# Nanobody variants against an ABM domain-containing protein

The target, an ABM domain-containing protein: MAYSLVVRFTARDAAAAAAFDHLAAETLEGIKASEPGTLVYVSHTPVDEPTVRVFYELYEDREAFLQHEEQPHVKRFLTERGQHLIQTEVTFLDEVVGKRPSSARER

The starting nanobody, numbered sequentially along its chain: EVQLVESGGGLVKPGGSLRLSCAASGFTFSKFAMFWFRQAPGKEREFVSAISKNGGTLYADSVKGRFTISRDNAKNSLYLQMNSLRAEDTAVYYCVTIEGGYMSNNAYWGQGTLVTVSS

A model of the two together, with the target as the first chain:
């Protein structure tokens, strides 16, 4: 069963948002290199909210999410992000219906 | 219960080397990723290096090629070999392990060991 969540981050100001983006980009390099079970990990800025970031995250299953949490690059992110943020809101999601990325391997 | 005790800091000239050690107790060391962070005077704590439970390493760009993290699970010990030291490496260096995940996490910090790089 796929495992997904949304995280809304509110940065202190524009400079903090930029620093947070840099930290997130370094974390994402580790995700790309080491986390095949992380299917989607994307940072978004809500329209007209320049100091807010909304992450959508999709994992193959709950075990893939737990493996993501154990990665050193993720633990670093969880430790350092707070110096840039005034609020973090995590919402775990149950899928109702959808179209998701799938294997592109066609026969 | 978690105890992390750093040692090996000191005064060194630019270009010199130091080896930091961290003795760990109060948890199953081999099952946890370990970290080095540092804090220079008047600055925020910054990431230096990490080593996973399986030995995979991660380095801040400012230390890549100069610093080497390693661990000895039989001795519950973490190490940082620091070569080609620069004045900007002057800081208190902390041994860290991090427990938890998205909803709650705790970082456990040692007392720190001072590294001073000065002529």
């Amino acid at each position: 069963m796929a495992y997904s969540l949304v995280v809304r981050f509110t940065a202190r100001d524009a400079a903090a948002a930029a620093a947070f983006d840099h930290l997130a980009a370094e974390t994402l390099e580790g995700i790309k290199a080491s986390e095949p079970g992380t299917l989607v990990y994307v940072s978004h800025t809500p329209v007209d909210e320049p100091t807010v970031r909304v992450f959508y995250e999709l994992y193959e299953d709950r075990e893939a999410f737990l493996q993501h949490e154990e990665q050193p690059h993720v633990k670093r992110f969880l430790t350092e992000r707070g110096q840039h943020l005034i609020q973090t809101e995590v919402t775990f999601l149950d899928e109702v219906v959808g179209k998701r990325p799938s294997s592109a391997r066609e026969r | 219960e978690v105890q992390l005790v750093e040692s090996g800091g000191g005064l060194v000239k630019p270009g010199g080397s130091l080896r930091l050690s961290c003795a760990a107790s109060g948890f199953t060391f081999s099952k946890f990723a370990m970290f080095w962070f540092r804090q220079a005077p008047g600055k925020e704590r910054e990431f230096v290096s990490a080593i996973s439970k399986n030995g995979g390493t991660l380095y801040a760009d400012s230390v890549k090629g100069r610093f080497t993290i390693s661990r000895d699970n039989a001795k519950n010990s973490l190490y940082l070999q620091m070569n080609s030291l620069r004045a900007e490496d002057t800081a208190v260096y902390y041994c860290v392990t991090i427990e938890g995940g998205y909803m709650s996490n705790n970082a456990y910090w040692g007392q720190g060991t001072l590294v001073t790089v000065s002529s």

All structures here are computational predictions, and every outcome is calculated from the modelled interface rather than measured.

## 1. Met103 to Leu, Asn105 to Asp

Mutating the binder's Met103 to Leu and Asn105 to Asp gives far lower predicted affinity than the parent, here the starting nanobody. Both sit in CDR3, where Met103 rests on the target's strand residues Val90 and Phe92, and Asn105 grazes target Leu78 and Thr79. The variant cannot be placed reliably, so its contacts offer no explanation.

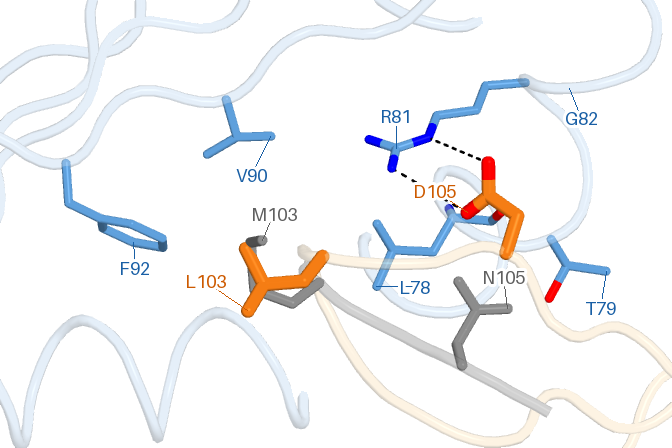
Met103 to Leu and Asn105 to Asp, with old side chains gray, new ones orange, and target residues including Leu78, Thr79, Val90 and Phe92 blue. The close-ups each come from a single predicted structure, whose polar contacts are dashed; the description keeps to bonds found in a majority of the models.

## 2. Glu99 to Asp, Tyr102 to Lys

With Glu99 to Asp and Tyr102 to Lys, predicted binding is much weaker. Binder Glu99 only brushes target Lys75, but Tyr102 nestles among target Leu5, Val7, Phe65 and Leu78 and hydrogen-bonds to Glu57, Tyr59 and His68. The new arrangement is uncertain, though a flexible, charged lysine probably suits this partly hydrophobic pocket poorly.

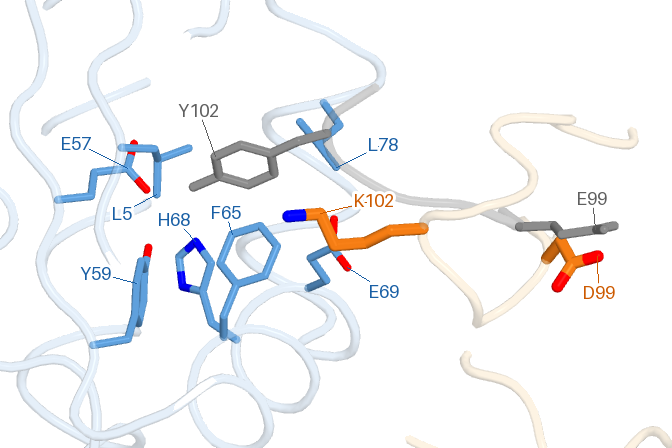
Tyr102 to Lys and Glu99 to Asp, overlaid on the parent's pose near target Leu5, Glu57, Tyr59 and His68.

## 3. Phe35 to Tyr, Gly100 to Leu

The calculation strongly disfavors Phe35 to Tyr with Gly100 to Leu. In the parent, Phe35 of CDR1 lies against target Pro72 and Lys75, and the Gly100 backbone hydrogen-bonds to that lysine. Both mutations add bulk beside a target helix, so crowding is plausible, but no dependable complex emerges to show it.

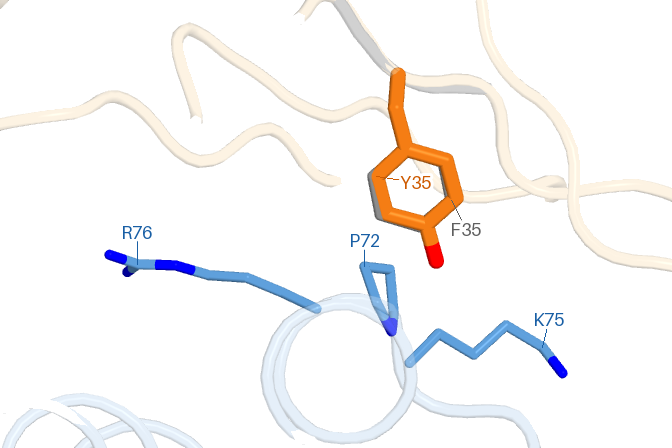
Phe35 to Tyr, overlaid on the parent's pose beside target Pro72, Lys75 and Arg76.

## 4. Ile98 to Asp, Met103 to Leu

Ile98 to Asp with Met103 to Leu comes out far behind in the prediction. The binder's Ile98, in CDR3, normally leans on target Lys75 and Thr79. Aspartate may be costly to bury there, although the variant's placement is unresolved and the leucine could also contribute.

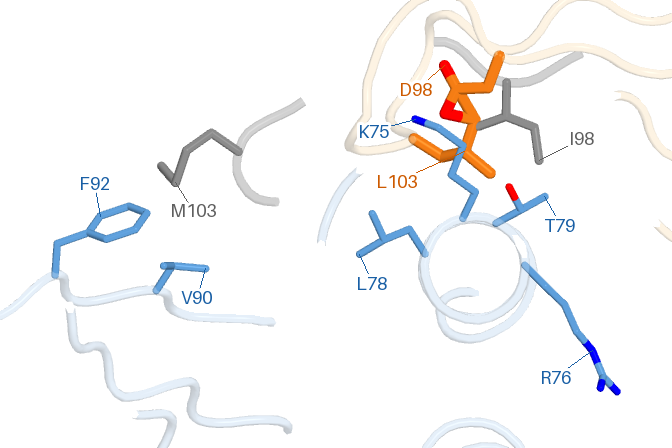
Met103 to Leu and Ile98 to Asp, superimposed on the parent's pose with target Lys75, Thr79, Val90 and Phe92.

## 5. Tyr102 to His

Tyr102 to His, on its own, lowers predicted affinity. Histidine is also aromatic and can hydrogen-bond, but it is shorter and more polar. It may be unable to fill the target's pocket while reaching Glu57 and His68 as tyrosine does. Its contacts are uncertain, but this single mutation shows that the side chain matters.

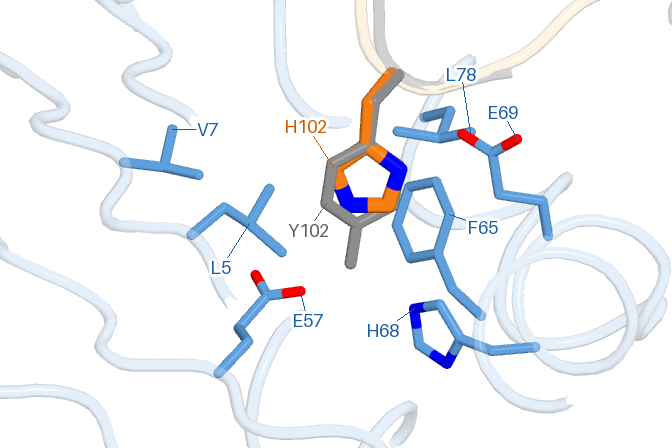
Tyr102 to His among target Leu5, Val7, Glu57, Phe65 and His68.

## 6. Ile98 to Trp, Gly100 to Glu

A variant carrying Ile98 to Trp and Gly100 to Glu is predicted to bind far more weakly. Both binder positions adjoin target Lys75 in the parent, so a glutamate might seem attractive. Yet no clear binding mode appears, perhaps because the loop cannot accommodate the larger side chains.

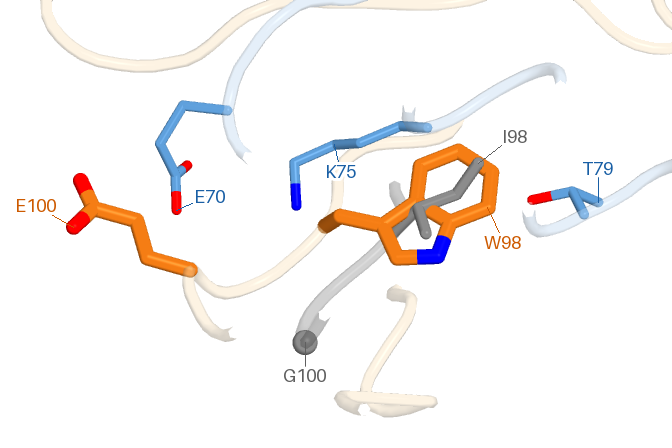
Ile98 to Trp and Gly100 to Glu, with target Glu70, Lys75 and Thr79.

## 7. Lys53 to Ser, Gly101 to Arg

Predicted binding is much weaker after Lys53 to Ser and Gly101 to Arg. The parent's Lys53, in CDR2, has no consistent partner, while Gly101 skims target Glu69 and Leu78. Arginine might disturb the loop that presents the binder's Tyr102, but the model is too uncertain to tell.

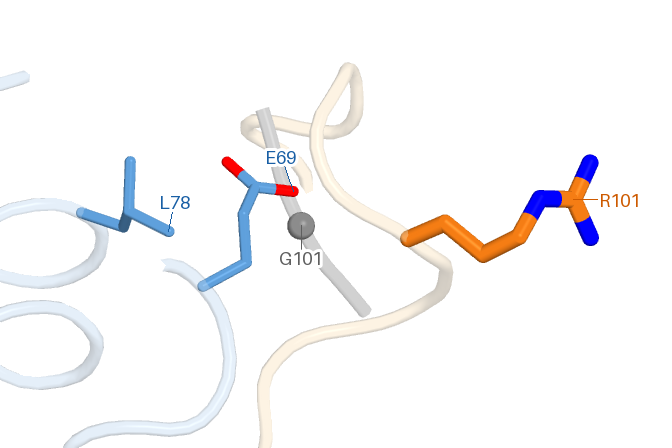
Gly101 to Arg, with target Glu69 and Leu78.

## 8. Ile98 to Asp, Glu99 to Asp

Combining Ile98 to Asp with Glu99 to Asp makes predicted affinity far lower. The variant has no settled position. Losing isoleucine's nonpolar contact with target Lys75 and Thr79 seems a likelier cause than shortening a peripheral acid, though the two effects are not separated.

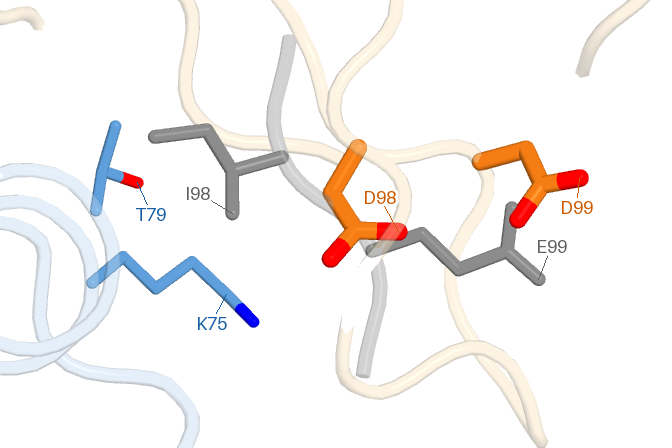
Ile98 to Asp and Glu99 to Asp, overlaid on the parent's pose beside target Lys75 and Thr79.

## 9. Ile98 to Thr, Met103 to Ile

Ile98 to Thr plus Met103 to Ile is heavily disfavored by the calculation. Threonine keeps isoleucine's branching but offers less nonpolar surface to target Lys75 and Thr79, while binder position 103 stays hydrophobic and changes shape. Without a trustworthy complex, neither can be singled out.

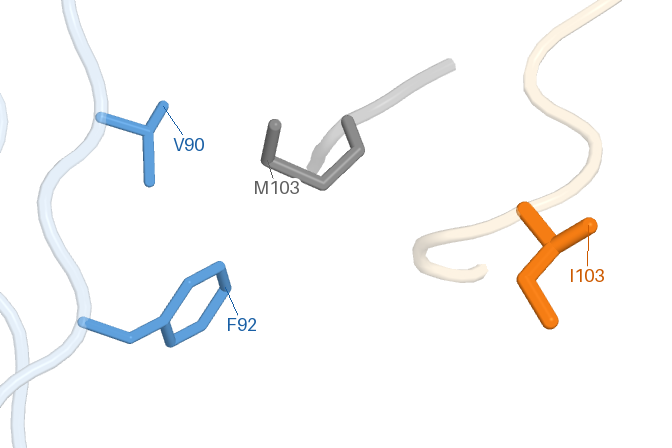
Met103 to Ile, superimposed on the parent's pose with target Val90 and Phe92.

## 10. Phe35 to Trp, Tyr102 to Ile

Phe35 to Trp and Tyr102 to Ile leave the binder far behind in the prediction. Isoleucine lacks both the flat ring and the hydroxyl that tyrosine brings to the target's pocket, and tryptophan may crowd target Pro72 and Lys75. Both ideas rest on the parent's contacts, since the variant's are unresolved.

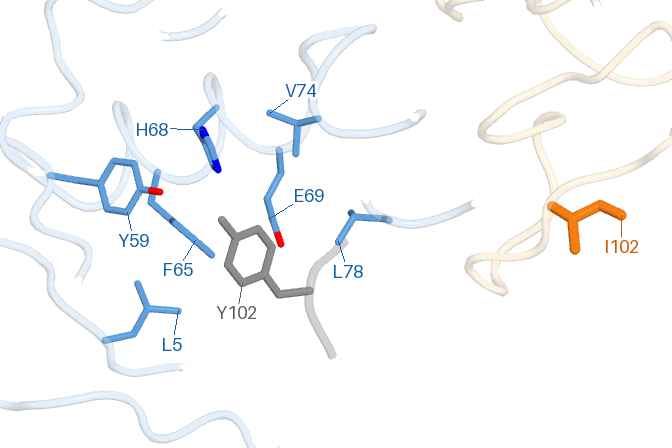
Tyr102 to Ile, overlaid on the parent's pose among target Leu5, Tyr59, Phe65 and His68.

## 11. Phe35 to Tyr, Tyr102 to Phe

With Phe35 to Tyr and Tyr102 to Phe, the nanobody is predicted to bind much more weakly. It gains a hydroxyl at the position facing target Pro72 and Lys75, and loses one in the pocket containing target Glu57 and His68. Lost hydrogen bonds are a reasonable suspect, but the geometry is doubtful and either mutation could matter.

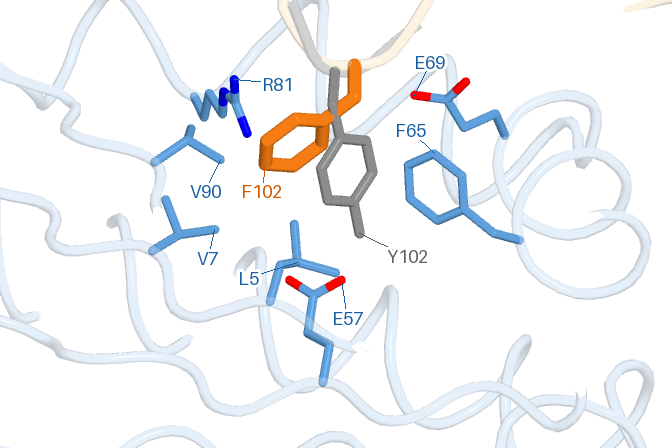
Tyr102 to Phe, with target Leu5, Val7, Glu57 and Phe65.

## 12. Ala50 to Phe, Ile98 to Tyr

Predicted affinity is far lower for Ala50 to Phe with Ile98 to Tyr. The parent's Ala50, in CDR2, just reaches target Pro72, and its Ile98 already meets target Lys75 and Thr79. Two added rings may overfill the space along this helix, although no reliable fit is available to check.

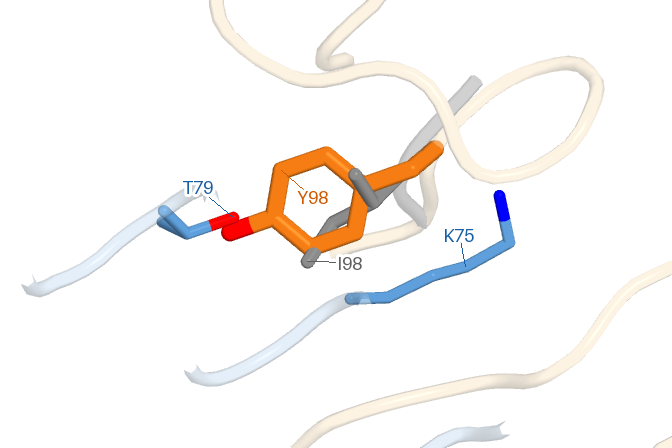
Ile98 to Tyr, overlaid on the parent's pose beside target Lys75 and Thr79.

## 13. Gly100 to Ala

Gly100 to Ala alone makes predicted binding much weaker. One added methyl group, where the parent's backbone hydrogen-bonds to target Lys75, leaves the complex poorly defined. Glycine permits backbone angles that other residues resist, and CDR3 probably needs that freedom or the tight fit it allows. This could also account for rounds 3 and 6.

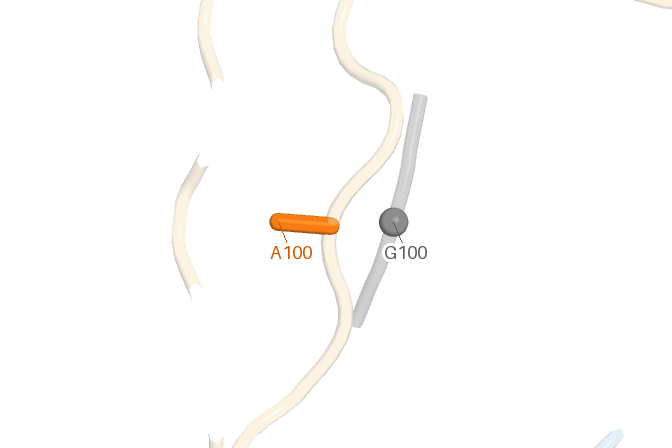
Gly100 to Ala, with no target residue near enough to draw.

## 14. Thr57 to Ile, Met103 to Val

Thr57 to Ile with Met103 to Val comes out ahead in the prediction and becomes the parent. Valine keeps methionine's contacts with target Val90 and Phe92, so a compact hydrophobic side chain can serve this patch. In CDR2, Ile57 lightly touches target Pro72, whereas threonine had no regular partner.

Elsewhere, binder Ala33 now meets target Lys75, and binder Lys53 forms a salt bridge with target Glu70. The binder's Phe35, Glu44 and Ile98 lose contact with target Pro72, Gln83 and Lys75, respectively. The gain may reflect this wider adjustment and cannot be assigned to either mutation.

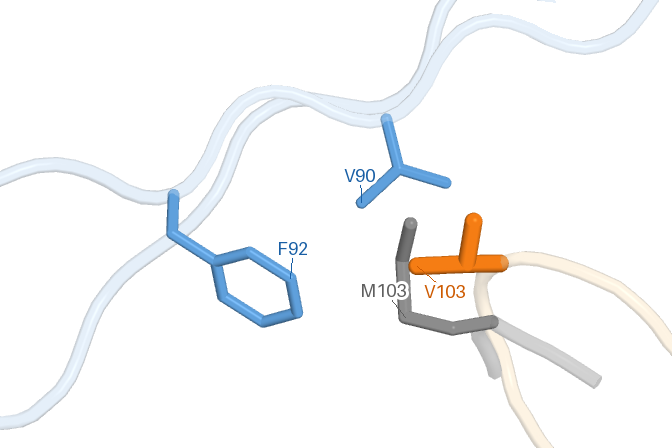
Met103 to Val, with target Val90 and Phe92.

## 15. Ile57 to Val, Ile98 to Thr

Against the new parent, Ile57 to Val with Ile98 to Thr has far lower predicted affinity. Binder Ile57 is marginal to the interface, whereas Ile98 now lies on target Leu78 and Thr79. The variant's placement is unclear, but a smaller, polar residue on that patch is the likelier problem, consistent with round 9.

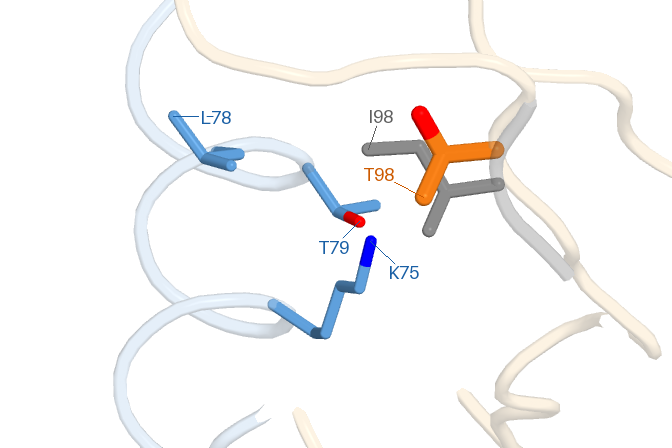
Ile98 to Thr, with target Lys75, Leu78 and Thr79.

## 16. Leu58 to Ala, Gly101 to Trp

Leu58 to Ala with Gly101 to Trp is strongly disfavored by the calculation. Alanine trims a CDR2 side chain that covers target Pro72, His73 and Arg76. Tryptophan adds bulk where glycine passes close to target Glu69, Leu78 and Arg81. Either could hurt, and no convincing complex distinguishes them.

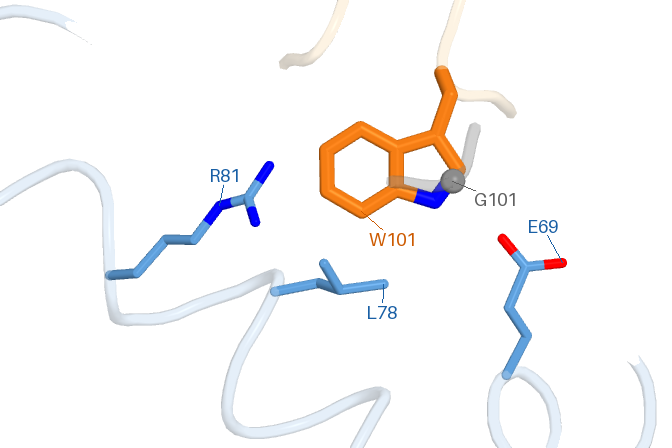
Gly101 to Trp, superimposed on the parent's pose near target Glu69, Leu78 and Arg81.

## 17. Ala50 to Ile

With Ala50 to Ile, the binder is predicted to bind more tightly, and the mutation is carried forward. Alanine hardly reached target Pro72, whereas isoleucine sits against both Pro72 and Lys75. It probably fills a gap beside the proline ring and the lysine's hydrocarbon stem. Binder Phe35 also picks up target Thr79, and binder Tyr102 regains contact with target Leu78.

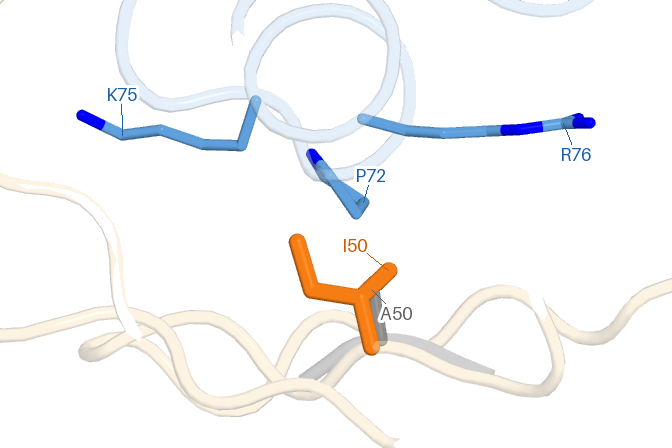
Ala50 to Ile, with target Pro72, Lys75 and Arg76.

## 18. Ile50 to Leu, Ile98 to Glu

Ile50 to Leu with Ile98 to Glu falls far behind in the prediction, so the parent stays. Leucine retains target Pro72 and Lys75 and adds Arg76. Glutamate hydrogen-bonds to target Thr79 but gives up isoleucine's nonpolar fit against Leu78 and Thr79. Binder Phe47 and Leu58 gain target Glu80 and Arg76, respectively, while binder Phe35 loses that arginine. The new contacts probably fail to repay the cost of a charge at position 98, though leucine may share responsibility.

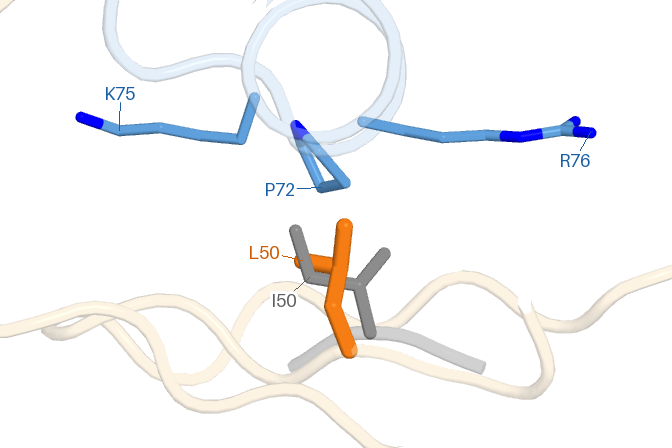
Ile50 to Leu, with target Pro72, Lys75 and Arg76.

## 19. Asn106 to Thr, Ala107 to Val

Predicted affinity is higher with Asn106 to Thr and Ala107 to Val, and both CDR3 mutations are kept. Valine turns alanine's glancing touch on target Thr79 into close packing, while position 106 has no lasting target contact before or after. The added nonpolar surface is the simplest explanation, but threonine could influence the loop indirectly.

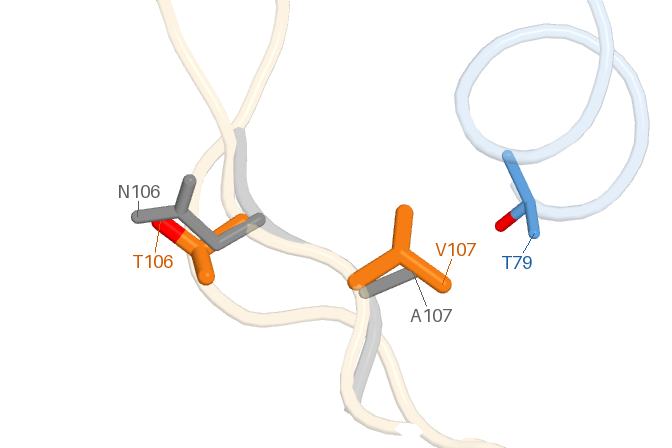
Ala107 to Val and Asn106 to Thr, with target Thr79.

## What this target wants from a binder

The round 19 variant ranks best overall, far ahead of the starting nanobody in the prediction. It carries Ala50 to Ile, Thr57 to Ile, Met103 to Val, Asn106 to Thr and Ala107 to Val, and its interface is modelled with confidence.

Its sequence: EVQLVESGGGLVKPGGSLRLSCAASGFTFSKFAMFWFRQAPGKEREFVSIISKNGGILYADSVKGRFTISRDNAKNSLYLQMNSLRAEDTAVYYCVTIEGGYVSNTVYWGQGTLVTVSS

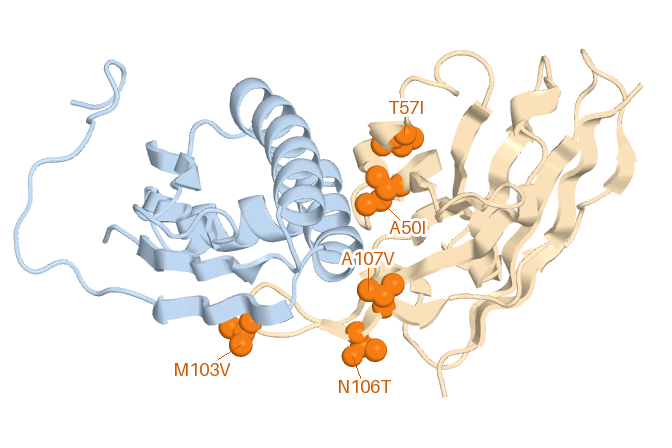
The whole final complex, with the target pale blue, the binder pale orange, and side chains that differ from the start as orange spheres.

The predictions favor a tyrosine anchor at binder position 102. Its ring sits among target Leu5, Val7, Phe65 and Leu78, its side chain hydrogen-bonds to target Glu57 and His68, and backbone hydrogen bonds link it to target Glu69 and Arg81. Beside it, a hydrophobic residue such as Val103 covers target Val90 and Phe92.

Along the target's helical surface from Pro72 to Glu80, the calculation favors closely fitting nonpolar side chains. The binder supplies branched Ile50, Leu58, Ile98 and Val107, aromatic Phe35, Phe37 and Phe47, and small Ala33. Its Lys53 adds a salt bridge to target Glu70.

The clearest things to avoid are replacing binder Gly100 or Tyr102, since a single mutation at either lowers predicted affinity. Charged, polar or aromatic residues at binder position 98, bulky ones at 101 and larger aromatics at 35 also appear only in disfavored variants, although that evidence comes from paired mutations. Overall, the predictions favor preserving the CDR3 glycines and tyrosine while adding modest hydrophobic bulk where a small side chain falls just short of the target.